The target is a DUF167 domain protein from Hypocreales.

Target sequence: MASGCAVRFVVGSKLSPRIGALVLRLRVKPGTSNDREGVSSVLDDCVELCVAAQARDGEANRAVVRLLSDVVGLPKSRFRLTHGAKSRDKTVMLGGVTAEEAPALASSILGLLQRASG

Starting nanobody, numbered sequentially along the chain: EVQLVESGGGLVQPGGSLRLSCAASGFTFDDYHMGWFRQAPGQEREFVAAIAAVGGRTDYSDSAEGRFTISRDNAKNTVYLQMNSLKPEDTGVYFCARKLGFDRLSRVRVWGQGTQVTVSS

In silico complex, binder last:
């Protein structure tokens, strides 16, 4: 069975090993209708999203951050696209997460994404 | 099986206060964003307040901000709306909502039956 890492914790630095981020692995389909926008599925290794924004000039990237912020219920400023700006395979980081809270927060985020999927 | 049951509405004078409660059952309450909406006669249902499943984040409509406070008690599967400094324009049926997203316009598929709030002399 593939070990799913759709959401995983990474440490920020060796100087503060208890502080890091949750990394969200995404596969994004742009240019959908507004009523199709949302989380389409949560897989072992990624979260699949549909956004209405077109795949140009950062529109889809901004839409991804807005959608994640909406589903998770945390401010947009907590989410940063770190990889895949011009790719359907994107990585978004949720910063400022302690190692202690990370397992519970990751579980909550996955649950929120799973309940929103469809 | 999924139920949201509002209570605490009633008749109150302008400037008064009410505390609404919404008891939830049939689902894992802790895992959902929750909200309050209201509807005056002849008008569309409008957003009042929301509270996130994680982190305690809240949002309020312009008319509610500064006067209303949304909170939740996960041990009791209950969301509350404390309404202070009530005005006649706050009159309406108040609905509890289970929200799929936190944003004001996020889709709601589960509603309570509502509780009447009337603010008049």
């Amino acid at each position: 069975m593939a070990s799913g890492c759709a959401v995983r914790f990474v440490v920020g630095s060796k100087l503060s090993p208890r502080i890091g981020a949750l990394v969200l692995r995404l596969r994004v389909k742009p240019g959908t209708s507004n009523d199709r926008e949302g989380v389409s599925s949560v897989l072992d290794d990624c979260v699949e999203l549909c956004v209405a924004a077109q795949a140009r000039d950062g529109e889809a990237n901004r839409a991804v951050v807005r959608l994640l912020s909406d589903v998770v219920g945390l401010p947009k400023s907590r989410f940063r696209l770190t990889h895949g700006a011009k790719s359907r395979d994107k990585t978004v980081m949720l910063g400022g997460v302690t190692a202690e809270e990370a397992p519970a927060l990751a579980s909550s985020i996955l649950g929120l994404l799973q309940r929103a999927s469809g | 099986e999924v139920q949201l049951v509002e209570s605490g509405g009633g008749l109150v004078q302008p400037g008064g206060s009410l505390r609404l409660s919404c008891a939830a059952s049939g689902f894992t309450f802790d895992d959902y964003h929750m909200g309050w909406f209201r509807q005056a006669p002849g008008q569309e249902r409008e957003f009042v307040a929301a509270i996130a499943a994680v982190g305690g984040r809240t949002d309020y409509s312009d008319s509610a901000e500064g006067r209303f406070t949304i909170s939740r008690d996960n041990a009791k599967n209950t969301v509350y709306l404390q309404m202070n400094s009530l005005k006649p324009e706050d009159t309406g049926v108040y609905f509890c909502a289970r929200k799929l997203g936190f944003d004001r316009l996020s889709r709601v598929r589960v509603w309570g039956q509502g509780t009447q709030v009337t603010v008049s002399s």

All structures and effects described here come from computational prediction, and none has been confirmed by experiment.

## Design 1: F102W

With F102W in CDR3, the nanobody is predicted to bind far worse than the starting design. Binder Phe102 hydrogen bonds through its main chain to target Asp70 and rests against target Gly73. The tryptophan variant cannot be placed reliably on the target, so its contacts are unknown. The larger indole may not fit where the two backbones approach so closely, and Phe102 stays.

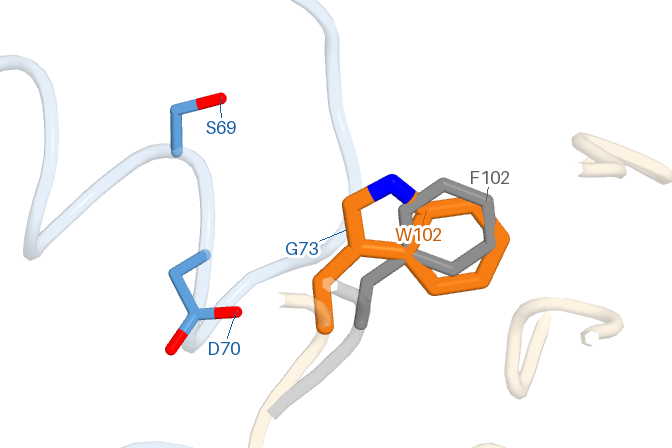
F102W laid onto the earlier design's pose near target Ser69, Asp70 and Gly73, with the old side chain gray, the new one orange and target residues blue. These views use one predicted model apiece and draw its polar contacts as dashes; the discussion ignores those that don't recur across predictions.

## Design 2: H33Q

The CDR1 substitution H33Q lowers computed binding relative to the start. Binder His33 hydrogen bonds to the backbone of target Val71 and lies against target Leu112, whereas the variant has no dependable binding geometry. Glutamine can also form hydrogen bonds, but its flexible chain may be a poor replacement for a compact ring that makes both contacts. The substitution is dropped.

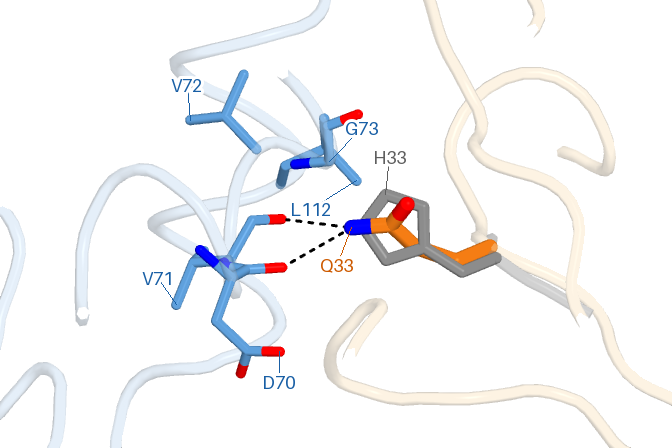
H33Q with target Asp70 to Gly73 and Leu112.

## Design 3: H33F

H33F, at the same position, is predicted to bind worse than the starting design, which remains the best design so far. The variant's placement is uncertain. Phenylalanine offers a flat ring but lacks the nitrogens needed to hydrogen bond to target Val71, suggesting that an aromatic ring alone is not enough here.

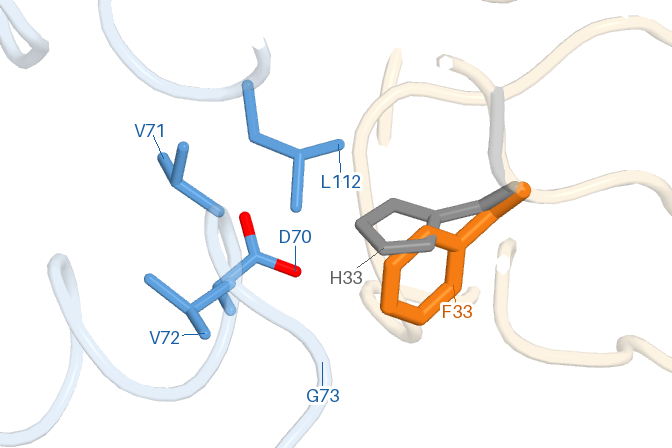
H33F overlaid on the earlier design's pose, with target Asp70 to Gly73 and Leu112.

## Design 4: D31G

Computed binding goes up sharply with D31G in CDR1. Binder Asp31 forms a salt bridge with target Arg115, packs against it and shares a backbone hydrogen bond with it. Gly31 keeps only the hydrogen bond, so the contacts do not explain the gain. An exposed salt bridge may barely repay the cost of shedding water, and glycine may let the loop settle more comfortably. This variant becomes the best design so far.

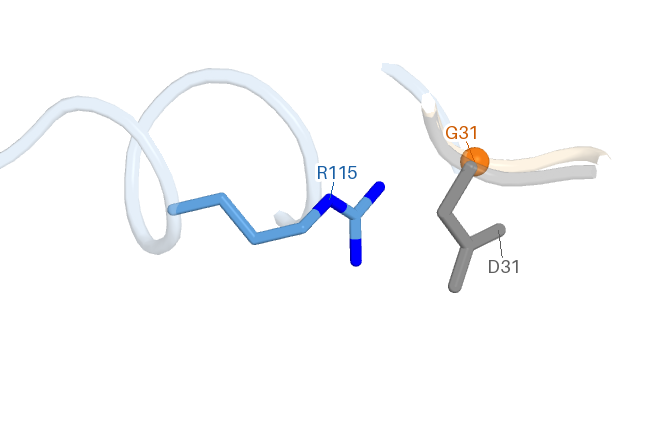
D31G beside target Arg115.

## Design 5: V54I

Adding V54I in CDR2 gives a design that is predicted to bind better. Binder Val54 touches target Leu74, while Ile54 keeps that contact and also reaches Leu112 on a target helix. The extra carbon probably fills the hydrophobic space between the two leucines more completely. V54I is carried forward with D31G.

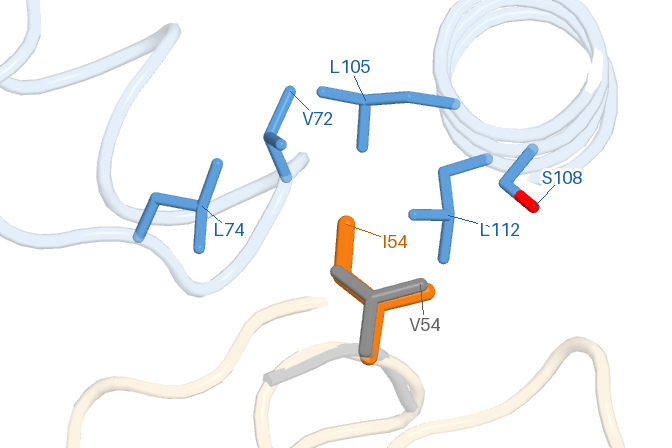
V54I among target Val72, Leu74, Leu105, Ser108 and Leu112.

## Design 6: A52Q

A52Q in CDR2 sends computed binding far below that of the best design so far. Binder Ala52 only grazes target Gly73, whereas Gln52 presses against it and hydrogen bonds to its backbone. Neighboring contacts change too: binder Ile54 trades target Leu74 for Ser108, and binder Arg57 moves its hydrogen bond from the backbone of target Leu74 to that of Gly73. The longer side chain appears to displace CDR2 at a cost the new bond cannot cover. Ala52 is retained.

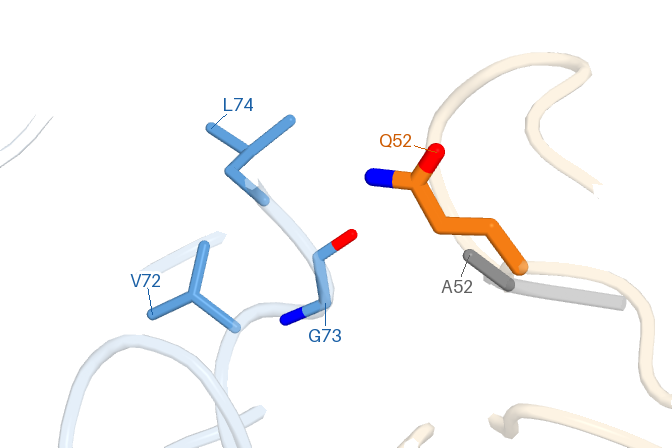
A52Q next to target Val72, Gly73 and Leu74.

## Design 7: H33W

The design carrying H33W in CDR1 is predicted to bind far worse and is set aside. In the best design so far, binder His33 hydrogen bonds to the backbone of target Val71. No reliable complex emerges with tryptophan. Its ring has a hydrogen bond donor, but is probably too large to present it in the same place.

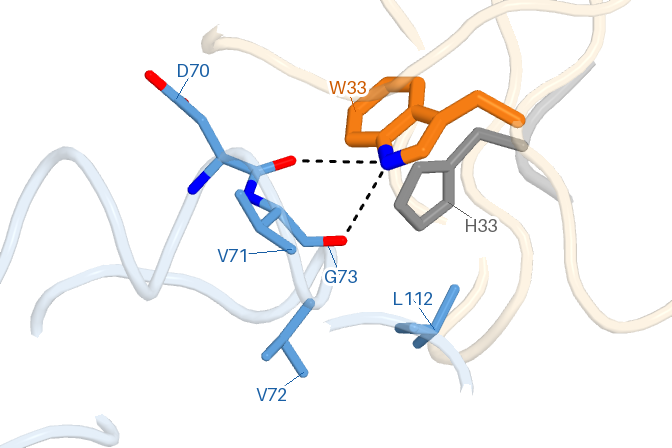
H33W with target Asp70 to Gly73 and Leu112.

## Design 8: S106H

S106H in CDR3 leaves computed binding about the same. Binder Ser106 hydrogen bonds to target Asp70, and His106 does likewise. Both side chains can donate a hydrogen bond to a carboxylate, and the position seems to have room for either. Ser106 stays.

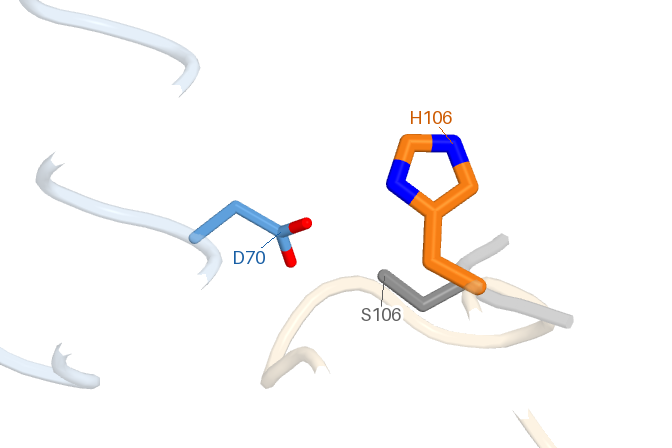
S106H beside target Asp70.

## Design 9: L100I

With L100I in CDR3, the nanobody is predicted to bind about as well as the best design so far. Binder Leu100 makes only glancing contact with target Val71, Arg115 and Ala116, while Ile100 sits against Ala116. Moving the branch point of this hydrophobic side chain apparently changes too little buried surface to matter, and the substitution is not kept.

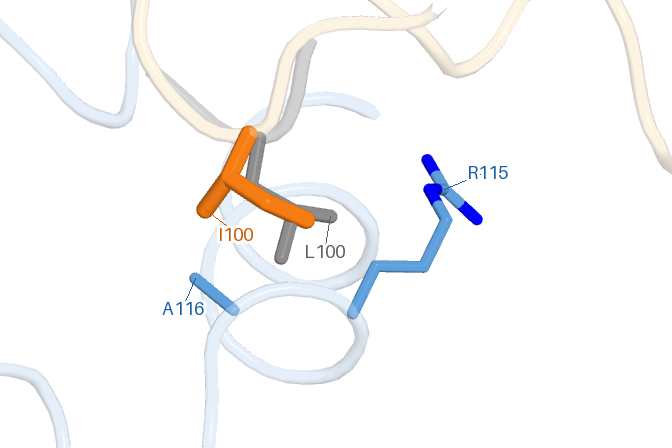
L100I near target Arg115 and Ala116.

## Design 10: R57F

Computed binding goes down with R57F in CDR2. Binder Arg57 hydrogen bonds to the backbone of target Leu74 and lies along Pro75. Phe57 contacts both residues but makes no hydrogen bond. A rigid aromatic ring may fit this target loop less well than a flexible aliphatic chain, so that its packing fails to make up for the lost bond. Arg57 is retained.

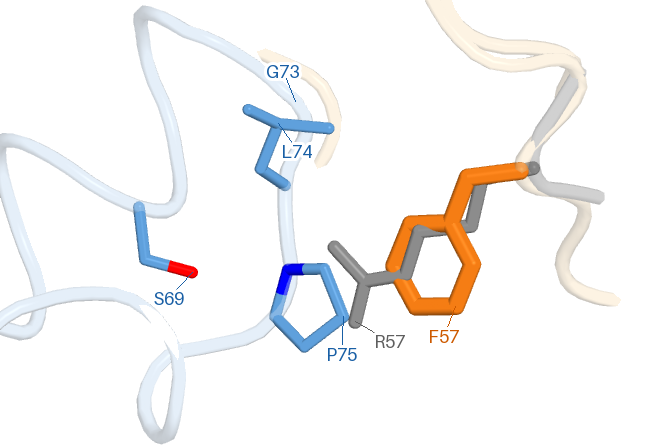
R57F with target Ser69, Gly73, Leu74 and Pro75.

## Design 11: R109D

The CDR3 substitution R109D raises computed binding. Neither arginine nor aspartate at binder position 109 makes a consistent contact with the target, so direct contacts offer no explanation. The charge reversal might affect the conformation of CDR3 or its longer-range electrostatics. R109D joins D31G and V54I in the best design so far.

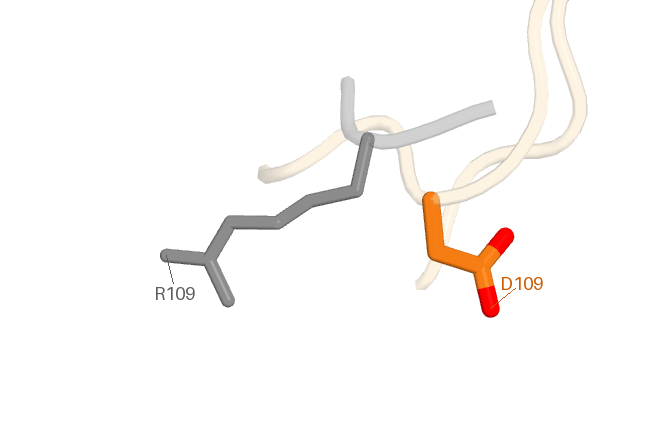
R109D, with no target residue close enough to be drawn.

## Design 12: F102M

F102M in CDR3 makes little difference to predicted binding. Like phenylalanine, binder Met102 hydrogen bonds through its backbone to target Asp70 and covers target Gly73, although binder Arg57 loses its contact with target Pro75. Together with F102W, this suggests that the position needs a side chain that fits without disturbing the main chain, and that it need not be aromatic. Phe102 stays.

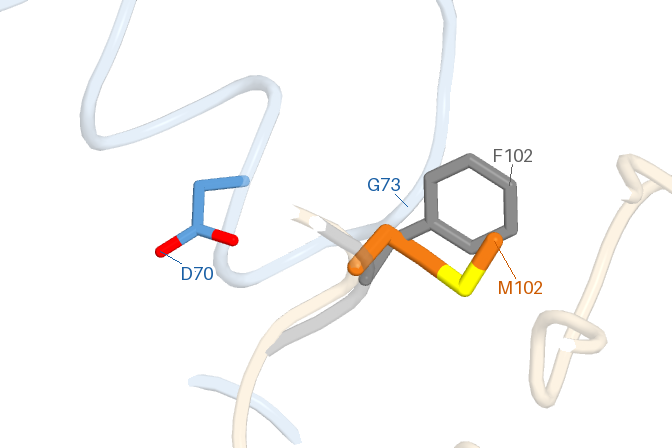
F102M against target Asp70 and Gly73.

## Design 13: R57L

With R57L in CDR2, computed binding is essentially unchanged. Binder Leu57 gives up arginine's hydrogen bond to the backbone of target Leu74 and packs against both Leu74 and Pro75. Phenylalanine touches the same residues yet fares worse, so the difference probably lies in shape, with leucine fitting well enough to offset the missing bond. The best design so far keeps Arg57.

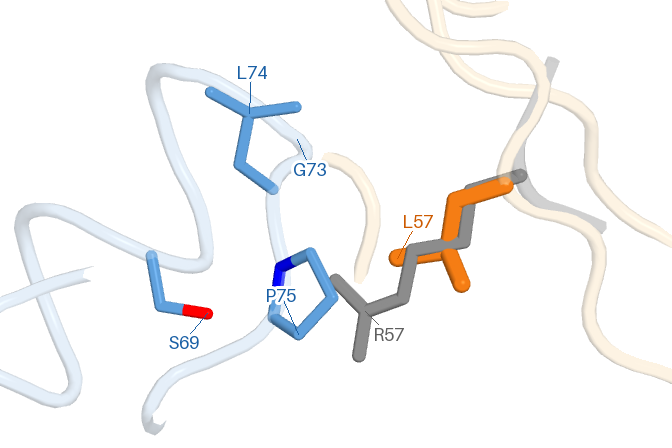
R57L with target Ser69, Gly73, Leu74 and Pro75.

## Design 14: H33R

H33R in CDR1 causes a large fall in computed binding. Binder His33 hydrogen bonds to the backbone of target Val71 and touches target Leu112, while the arginine variant yields no trustworthy arrangement. A long, charged side chain is probably hard to accommodate beside these hydrophobic residues. As with glutamine, phenylalanine and tryptophan, the result points to a need for histidine's combination of compact shape and polarity, and His33 is kept.

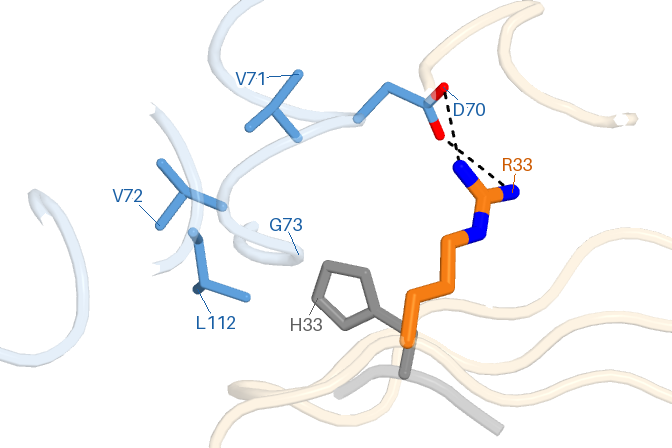
H33R with target Asp70 to Gly73 and Leu112.

## Design 15: G31Y

A design with G31Y in CDR1 is predicted to bind worse. Binder Tyr31 reaches target Ser108 and Gly111 but lacks the backbone hydrogen bond that Gly31 makes to target Arg115. Binder His33 also loses its contact with target Leu112. Since glycine outperforms both aspartate and tyrosine, a side chain here may hinder the seating of CDR1 against the helix. Gly31 stays.

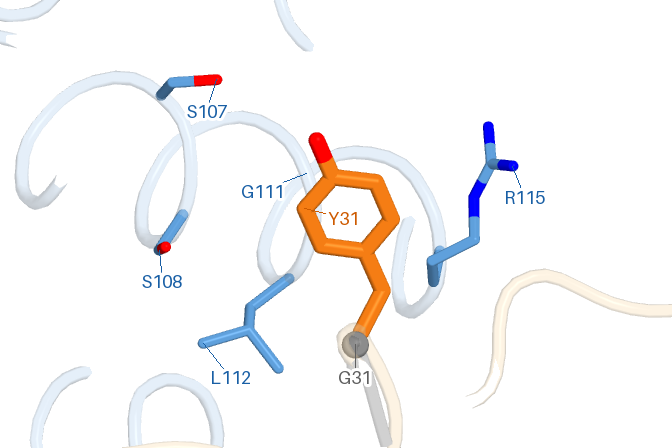
G31Y alongside target Ser107, Ser108, Gly111, Leu112 and Arg115.

## Design 16: I54W

Computed binding drops when I54W is introduced in CDR2. Binder Ile54 spans target Leu74 and Leu112, whereas Trp54 keeps Leu74 and exchanges Leu112 for Leu105. Binder Arg57 gains a contact with target Gly73. Neither valine nor tryptophan packs against Leu112, and both rank below isoleucine, which suggests that bridging Leu74 and Leu112 matters more than hydrophobic bulk. Ile54 is retained.

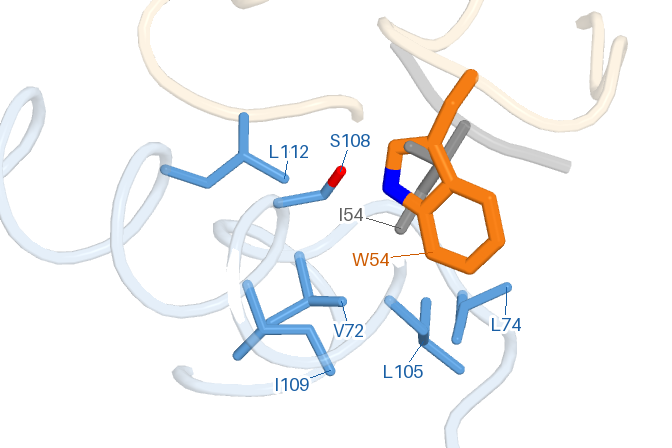
I54W among target Val72, Leu74, Leu105, Ser108, Ile109 and Leu112.

## Design 17: A53L

The A53L variant, altered in CDR2, is predicted to bind about as well as the best design so far. Binder Ala53 only brushes target Leu112, and Leu53 makes fuller contact with it. Meanwhile, binder Ile54 leaves target Leu74 for Leu105 and Ser108. The gains and the loss may cancel, and the substitution is not carried forward.

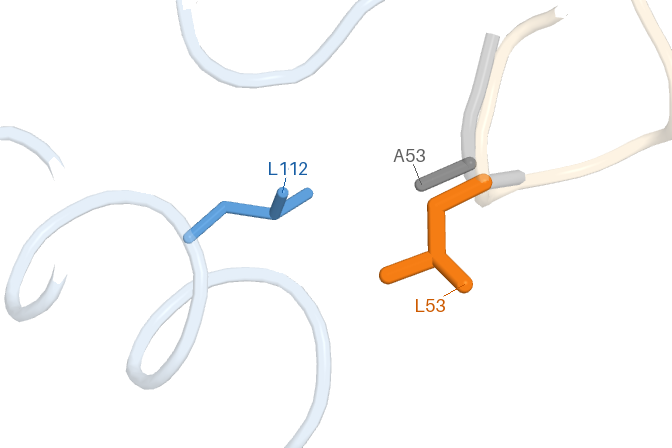
A53L beside target Leu112.

## Final design and interface preferences

The best design overall is D31G/V54I/R109D. It is predicted to bind far better than the starting nanobody, and its interface is modelled with confidence.

Final sequence: EVQLVESGGGLVQPGGSLRLSCAASGFTFDGYHMGWFRQAPGQEREFVAAIAAIGGRTDYSDSAEGRFTISRDNAKNTVYLQMNSLKPEDTGVYFCARKLGFDRLSRVDVWGQGTQVTVSS

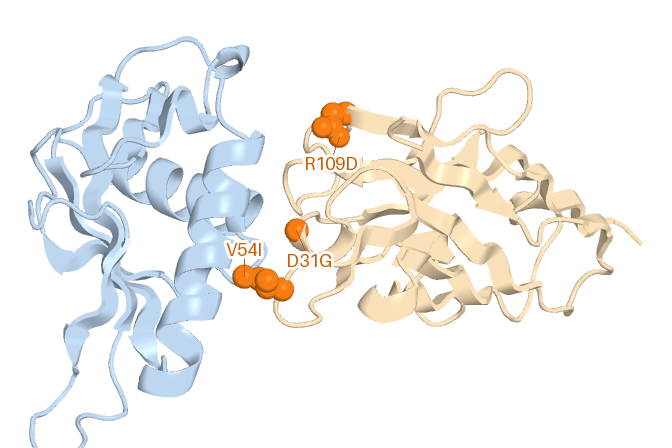
The whole final complex, with the target pale blue, the binder pale orange and the side chains that differ from the start as orange spheres.

The predictions favor a binder that hydrogen bonds to the target backbone between Asp70 and Leu74 while covering target Leu74 and Leu112. In CDR1, they favor histidine at position 33, which links target Val71 and Leu112 and outperforms every replacement tried. Glycine is preferred at position 31, where its backbone meets target Arg115 alongside binder Tyr32. In CDR2, they favor a small residue at position 52 opposite target Gly73, isoleucine at 54 between the two target leucines, and arginine or leucine at 57 along target Leu74 and Pro75.

In CDR3, the modelled interface centers on target Asp70, held by the backbones of binder residues 102 and 103 and by serine or histidine at 106. Phenylalanine and methionine serve about equally at 102. Aspartate is favored over arginine at binder position 109, for reasons the contacts do not reveal.

The predictions disfavor replacing binder His33, as well as glutamine at 52, aspartate or tyrosine at 31, phenylalanine at 57 and tryptophan at 54 or 102. Larger side chains often add contacts on this surface, but computed binding does not improve when those come at the expense of existing ones.